# Antibody Fv variants against an AsnC family transcriptional regulator

This site on an AsnC family transcriptional regulator from Pseudomonadota posed a mixed chemical problem. Its helical part set hydrophobic side chains among charged and polar ones, while the adjoining strand offered backbone hydrogen-bonding groups. An antibody had to cover the greasy patches without stranding the polar groups away from water or a partner. All structures and binding outcomes here were computed, not measured.

Target: MIERTVALLSTQKLGLSMTVFVEVKLSGHGRRYLAEFEEAIIGHPEVLECYTMAGGMDFMLKVVAQDIASYERFLRDHLLQLPHVHEAHSNIAMSTVKRTTELPLD

Starting Fv: VH: EVQLVQSGAEVKKPGSSVKVSCKASGYTYPHEFDHWVRQAPGQGLEWIGEINADFDTTKYNQKFKDRATLTVDKSTSTAYMELSSLRSEDTAVYYCARSDLQRLILDFDVWGQGTLVTVSS VL: DIQMTQSPSSVSASVGDRVTITCKASQSVRYNLAWYQQKPGKSPKLLIYKAGILMSGVPSRFSDSGSGTDFTLTISSLQPEDFATYFCQQSRSSEYTFGGGTKVEIK

Predicted structure:
Amino acid sequence: MIERTVALLSTQKLGLSMTVFVEVKLSGHGRRYLAEFEEAIIGHPEVLECYTMAGGMDFMLKVVAQDIASYERFLRDHLLQLPHVHEAHSNIAMSTVKRTTELPLD
Amino acid sequence: EVQLVQSGAEVKKPGSSVKVSCKASGYTYPHEFDHWVRQAPGQGLEWIGEINADFDTTKYNQKFKDRATLTVDKSTSTAYMELSSLRSEDTAVYYCARSDLQRLILDFDVWGQGTLVTVSS
Amino acid sequence: DIQMTQSPSSVSASVGDRVTITCKASQSVRYNLAWYQQKPGKSPKLLIYKAGILMSGVPSRFSDSGSGTDFTLTISSLQPEDFATYFCQQSRSSEYTFGGGTKVEIK
């Protein structure tokens, strides 16, 4: 039942102190549009998580950066260049209240 | 919605400094950046620099980095641009403006009304 | 830095005319191009960003086309309130640069 074992690293000690949650809406929902976006996302190590969403937005990304300047560069160089993006909103996490990988086992 | 209200026109002598203020109405969010842009009479626009007070970051156009200083007073929601060692070529209207990383708009969607700075002997 | 070259520097036009303004970047800015309108004595107003996305409240007669280095702003049917100066601006680099402007005047 264990898929793998990994070490949890300190983002602060690695200089990755900024987390941003990005909501993305594509201009179309055809299989090609989704596949091209998904393929583009995989190549960005700054994107730790990417989920397809059931609501009004198509994707949710979790992005890490060193600071706001690094995030601005990521926006400029990568996020704004992703294919088929119609609408996107970035939500900067100001602090972490809780973060865990422990599952509630009972 | 945010409105940016700037200080009034100023007349300065060469070699002096000017400090222009830009007060935001309403709350300033951490994803918003304050920018400064100038426009000499009858000419185009020139970006001076940006500041984000919540993350303590600044960037300057290399042309201005030795003479311009951007600051923010968070308690009054007021941004300031100081330009030193003024010359007649610095005669321009100085604008504050904002960009918004939340909407992924790196361009300036909100502008102050402008402040005329005249540098003359 | 990235130099933005705008042409023409001015154009005389009549109400109802189609007006086209060009903007060239010294290197690719991909889609990171914005257009501003500035009326005399007023601050600039952002019309279009990310090479083709109209700001809320901007009339549909404004459009742009292009990517990379060559961009065009088009006003499909000029109205009296459109007589103004127009600027392009790149945001591909963190050192923002503007075109020299195009003044649209009454003929």

Numbering is sequential along each chain and follows no antibody scheme. Binder residues are marked VH or VL, and all others belong to the target. Each candidate was compared with the reference, the best design up to that point.

## 1. VH T57Y

Our model estimated that VH T57Y boosted binding. In CDR-H2, threonine had rested against target I68, and tyrosine reached both I68 and A69. The broader ring probably covered this hydrophobic patch better. Elsewhere, VH F55 lost contact with M94, and VH K59 lost both its salt bridge to E72 and its unfavorable proximity to R76. This candidate became the reference.

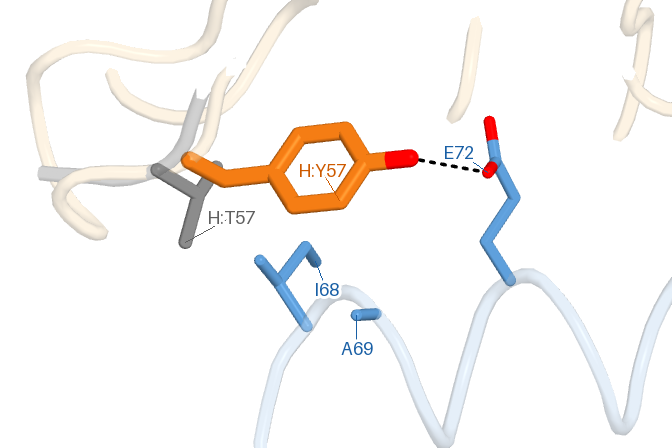
VH T57Y beside target I68, A69 and E72, with the old side chain gray, the new one orange and target residues blue. These views use one predicted model apiece and draw its polar contacts as dashes; some don't hold up in repeat predictions, and the text doesn't count them.

## 2. VH L101V

VH L101V was predicted to leave the Fv binding less tightly. The CDR-H3 leucine had lain against I68 and L75, with its backbone hydrogen-bonded to S90. The valine variant could not be placed reliably, so its contacts offered no explanation. A shorter, β-branched side chain may have fitted poorly here. Leucine stayed.

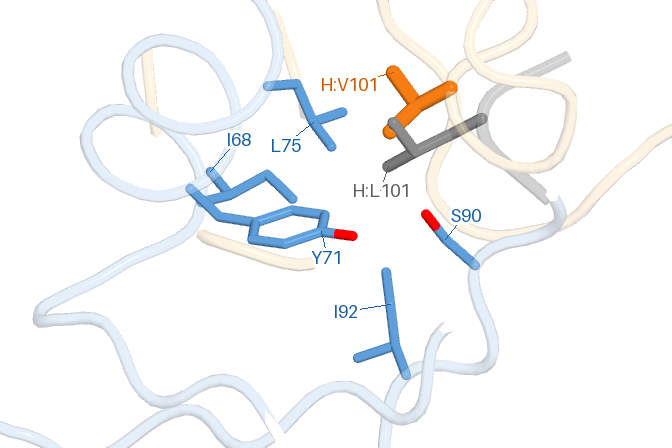
VH L101V with target I68, Y71, L75, S90 and I92.

## 3. VL R92W

I judged VL R92W neutral for predicted binding. The CDR-L3 arginine's salt bridge with D77 gave way to tryptophan packing against R76, D77 and Q81, and VH F55 regained M94. The added packing may have offset the lost charge pair. The reference was kept.

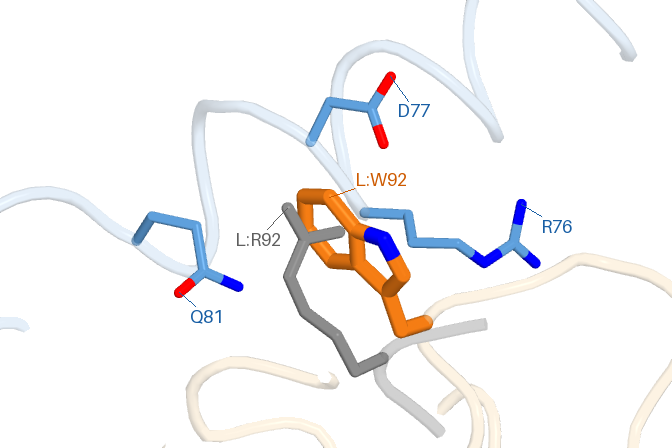
VL R92W near target R76, D77 and Q81.

## 4. VL S93Q

In the modelled complex, the VL S93Q variant bound about as favorably as the reference. Serine and glutamine each only grazed R76 from CDR-L3, so the longer amide apparently found no useful partner. VH F55 again picked up M94. The substitution was not retained.

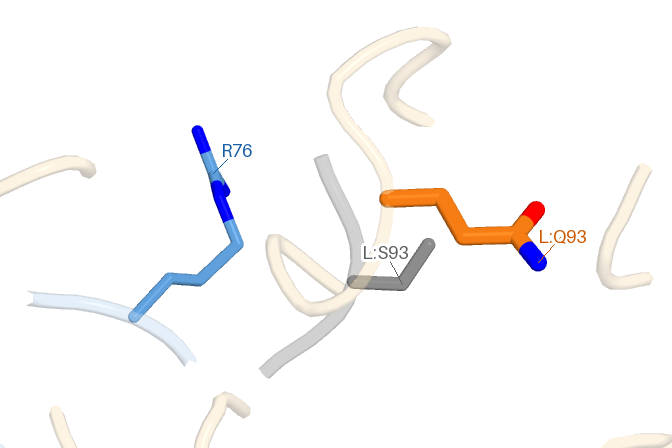
VL S93Q beside target R76.

## 5. VL K50L

The computed outcome of VL K50L was a complex of about unchanged stability. The CDR-L2 lysine had contacted L80 and donated hydrogen bonds to the backbone of L80 and V85. Leucine kept only the L80 packing, while VH F55 recovered M94. Those hydrogen bonds seemed to add little, perhaps because water could replace them. Lysine remained.

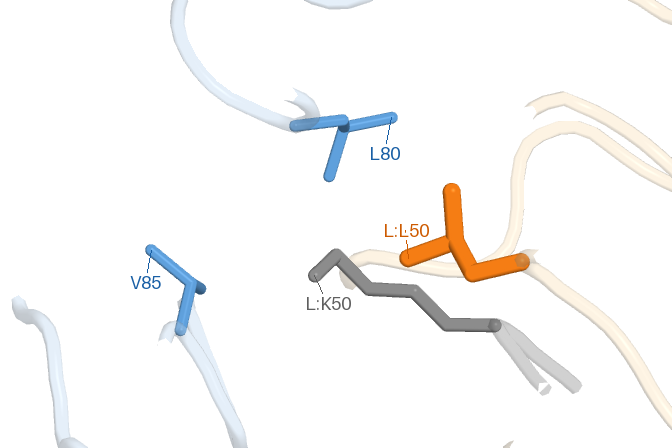
VL K50L with target L80 and V85.

## 6. VL I53H

VL I53H versus the reference came out equivalent in predicted binding. Isoleucine in CDR-L2 had brushed H86, and histidine merely brushed V85 and H86. VH F55 regained M94 here too, again without evident benefit. The reference did not change.

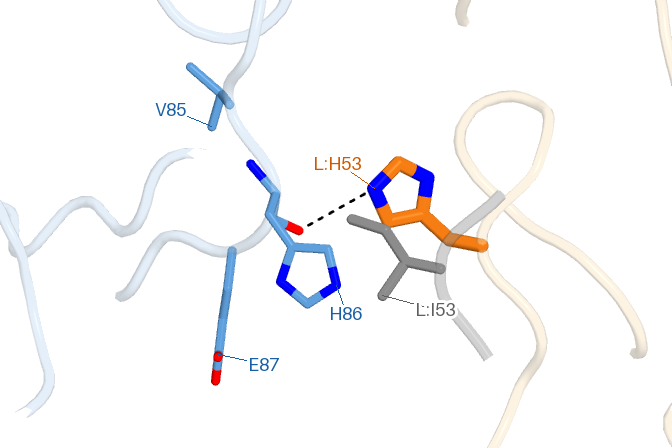
VL I53H near target V85, H86 and E87.

## 7. VH L104G

Our model estimated that VH L104G boosted binding greatly. The CDR-H3 leucine had packed against L75, A88 and S90, whereas glycine only skimmed A88 and H89. VH F55 regained M94, but it had also done so in neutral candidates, so the contacts did not explain the gain. Glycine may have relieved crowding or allowed a backbone shape better suited to the target strand. This candidate became the reference, carrying VH T57Y with it.

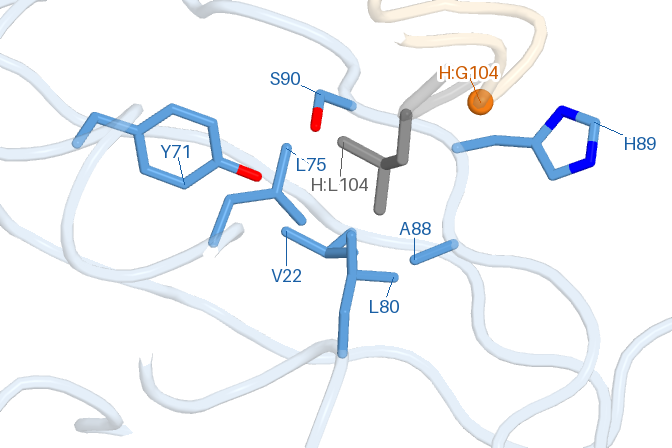
VH L104G among target residues including L75, L80, A88, H89 and S90.

## 8. VL Y96F

By prediction, VL Y96F left the Fv binding less tightly. The CDR-L3 tyrosine had both hydrogen-bonded to R76 and leaned against it, while phenylalanine hardly reached it. Since the two differ only by a hydroxyl, that group probably held the arginine against the ring. Tyrosine was kept.

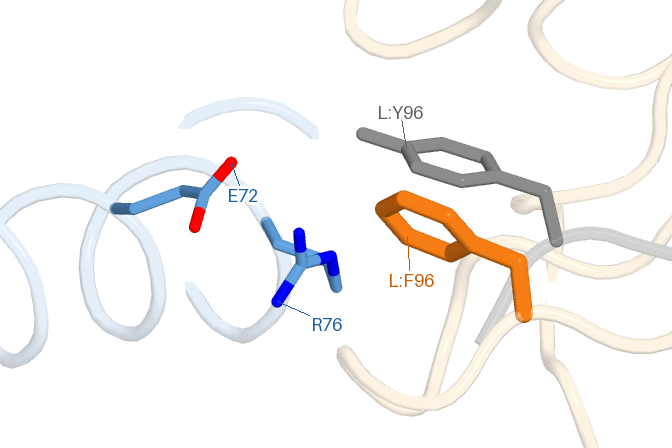
VL Y96F with target E72 and R76.

## 9. VH R103T

I rated VH R103T neutral for modelled binding. Arginine had made only glancing contact with H89, as threonine did with A88 and H89. Neither length nor charge seemed important at this CDR-H3 position, and the reference stood.

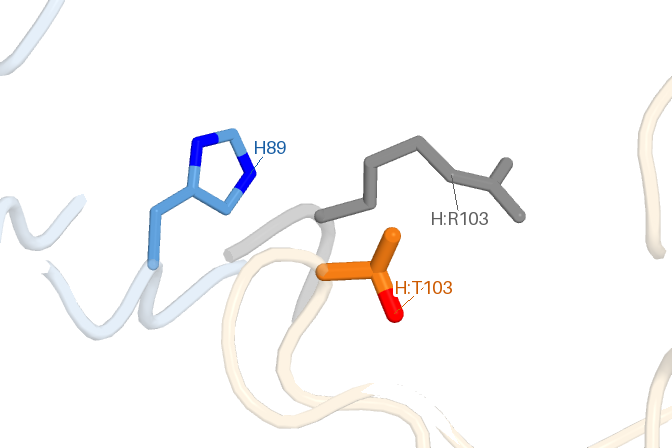
VH R103T beside target H89.

## 10. VH P30S

In the computed complex, the VH P30S variant bound about as well as the reference. The CDR-H1 proline had rested on M94, and serine made no consistent contact. VH F33 gained packing against E72, while VL I53 lost its packing against H86. The proline contact appeared dispensable, but serine offered no advantage and was not adopted.

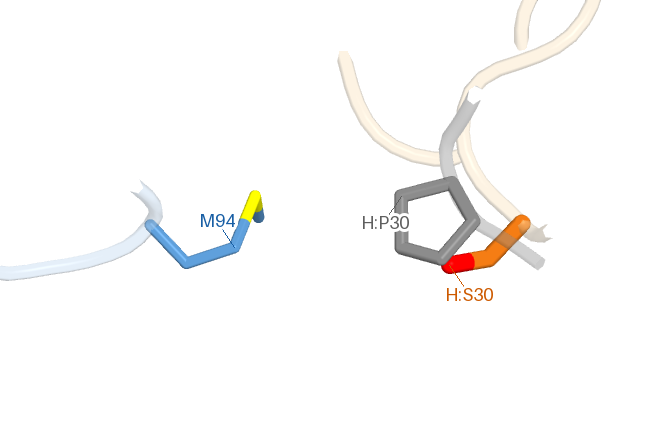
VH P30S near target M94.

## 11. VL R30G

The predicted outcome of VL R30G was a more stable complex. The CDR-L1 arginine had lain along Q81 and hydrogen-bonded to its side chain and backbone. Glycine scarcely met Q81, and VL N32 also lost its hydrogen bond to that residue. These losses did not explain the improvement. Possibly, ordering and desolvating the arginine had cost more than its bonds returned. This candidate became the reference.

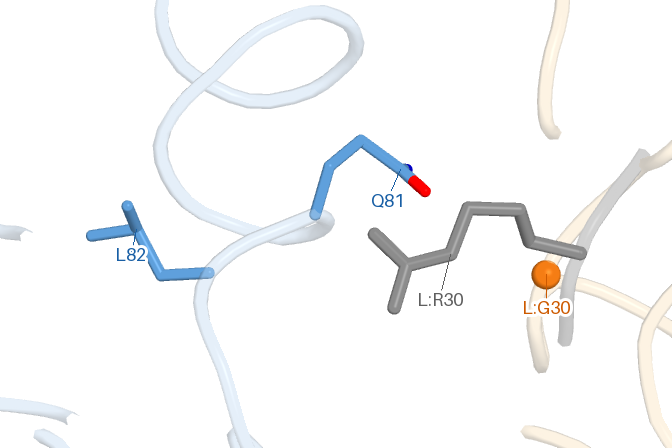
VL R30G with target Q81 and L82.

## 12. VL K50N

Set against the reference, VL K50N was computed to be equivalent. By now the lysine only brushed L80, V85 and H86. Asparagine formed backbone-mediated hydrogen bonds with H86, and VL Y31 gained packing there. As with leucine earlier, changing the polar contacts at this position seemed to matter little. Lysine stayed.

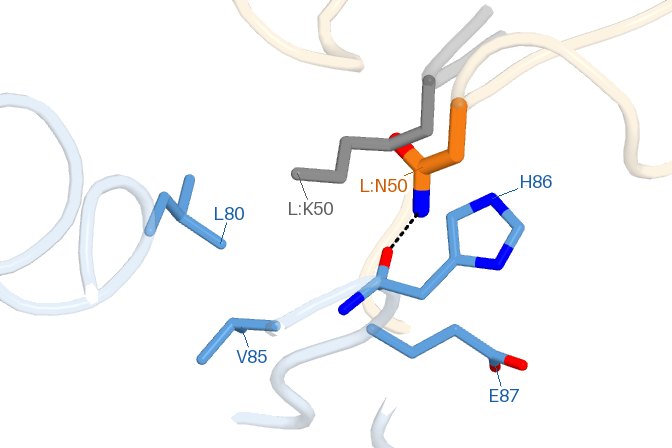
VL K50N near target L80, V85, H86 and E87.

## 13. VL N32W

Our model estimated that VL N32W diminished binding. The CDR-L1 asparagine had lightly touched L80 and Q81. Tryptophan settled against L80, and VH Q102 gained a hydrogen bond to N91. The added contacts did not account for the decline, though the bulky indole may have been awkward to accommodate. The substitution was dropped.

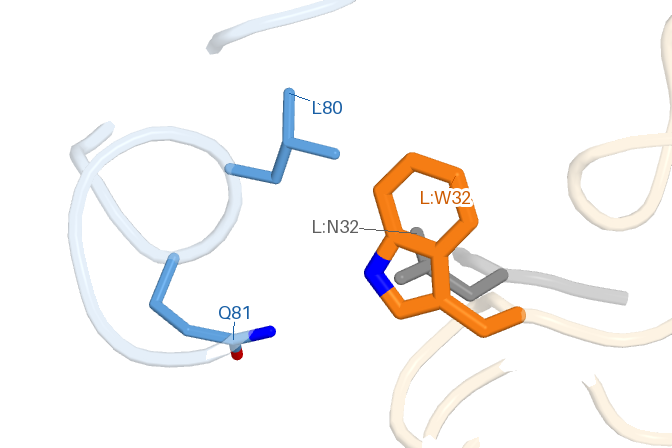
VL N32W beside target L80 and Q81.

## 14. VH L106G

VH L106G was predicted to leave the Fv binding about as tightly. The CDR-H3 leucine had packed against R76, and glycine had no persistent target contact. Within the loop, VH Q102 gained a hydrogen bond to N91, the VH R103 backbone bonded to H89, and VH I105 met E72. These gains may have compensated for the missing leucine. The reference was retained.

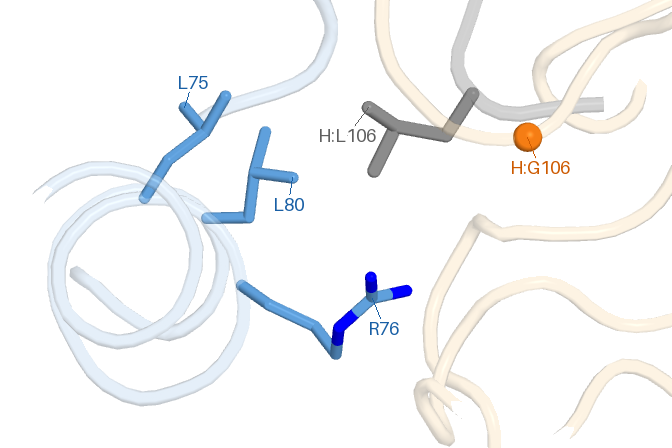
VH L106G with target L75, R76 and L80.

## 15. VL R92W

On the current reference, I called VL R92W a loser for predicted binding. Arginine had formed a salt bridge with D77 and contacted Q81, while tryptophan packed against both without the charge pair. Gains elsewhere did not make up the difference: VH L106 met L80, VL N32 hydrogen-bonded to Q81, and VL K50 bonded to the L80 backbone. The same substitution had been neutral in candidate 3, so the salt bridge may have mattered more once VH L104G and VL R30G were present. Arginine was kept.

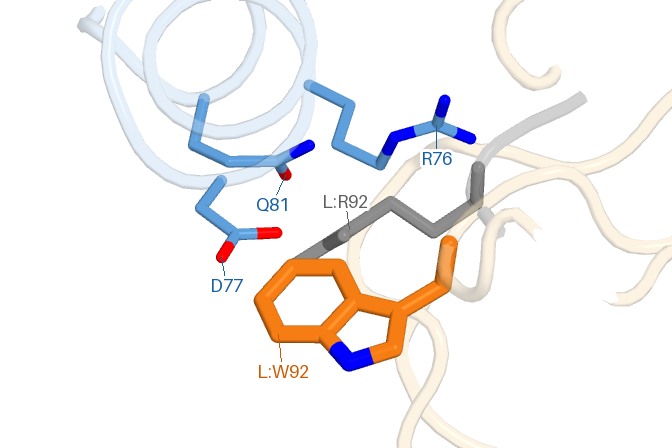
VL R92W alongside target R76, D77 and Q81.

## The best design and what the target favored

Candidate 11, combining VH T57Y, VH L104G and VL R30G, ranked highest. Its predicted binding was far better than that of the starting Fv, and its interface was modelled with moderate confidence.

Final Fv: VH: EVQLVQSGAEVKKPGSSVKVSCKASGYTYPHEFDHWVRQAPGQGLEWIGEINADFDYTKYNQKFKDRATLTVDKSTSTAYMELSSLRSEDTAVYYCARSDLQRGILDFDVWGQGTLVTVSS VL: DIQMTQSPSSVSASVGDRVTITCKASQSVGYNLAWYQQKPGKSPKLLIYKAGILMSGVPSRFSDSGSGTDFTLTISSLQPEDFATYFCQQSRSSEYTFGGGTKVEIK

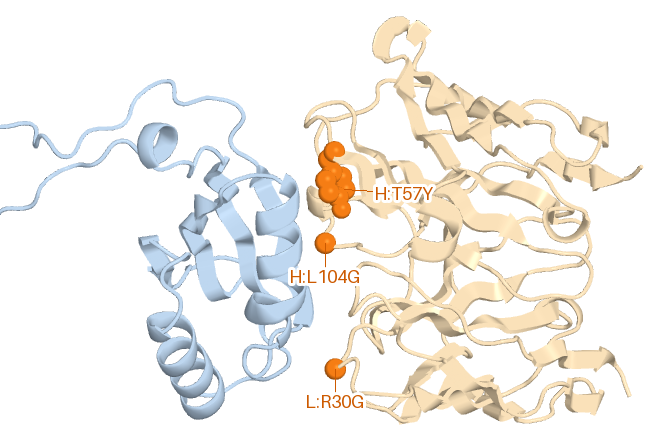
The whole final complex, with the target pale blue, the binder pale orange and side chains that differ from the start as orange spheres.

The predictions favored aromatic cover around target I68. VH F33, F55 and Y57 supplied it, although only position 57 was varied. Along the strand, the backbones of VH L101 and Q102 bonded to target S90 and H89, and leucine was preferred to valine at VH 101. The charged helical surface favored polar partners: a tyrosine hydroxyl at VL 96 for R76 and, in the final background, arginine at VL 92 for D77.

Glycine was favored over the original long side chains at VH 104 and VL 30, even though it made fewer contacts. VH 30, 103 and 106 and VL 50, 53 and 93 tolerated the substitutions tried without improving. The predictions argued against valine at VH 101, removing the VL 96 hydroxyl, and placing tryptophan at VL 32 or, in the final background, at VL 92.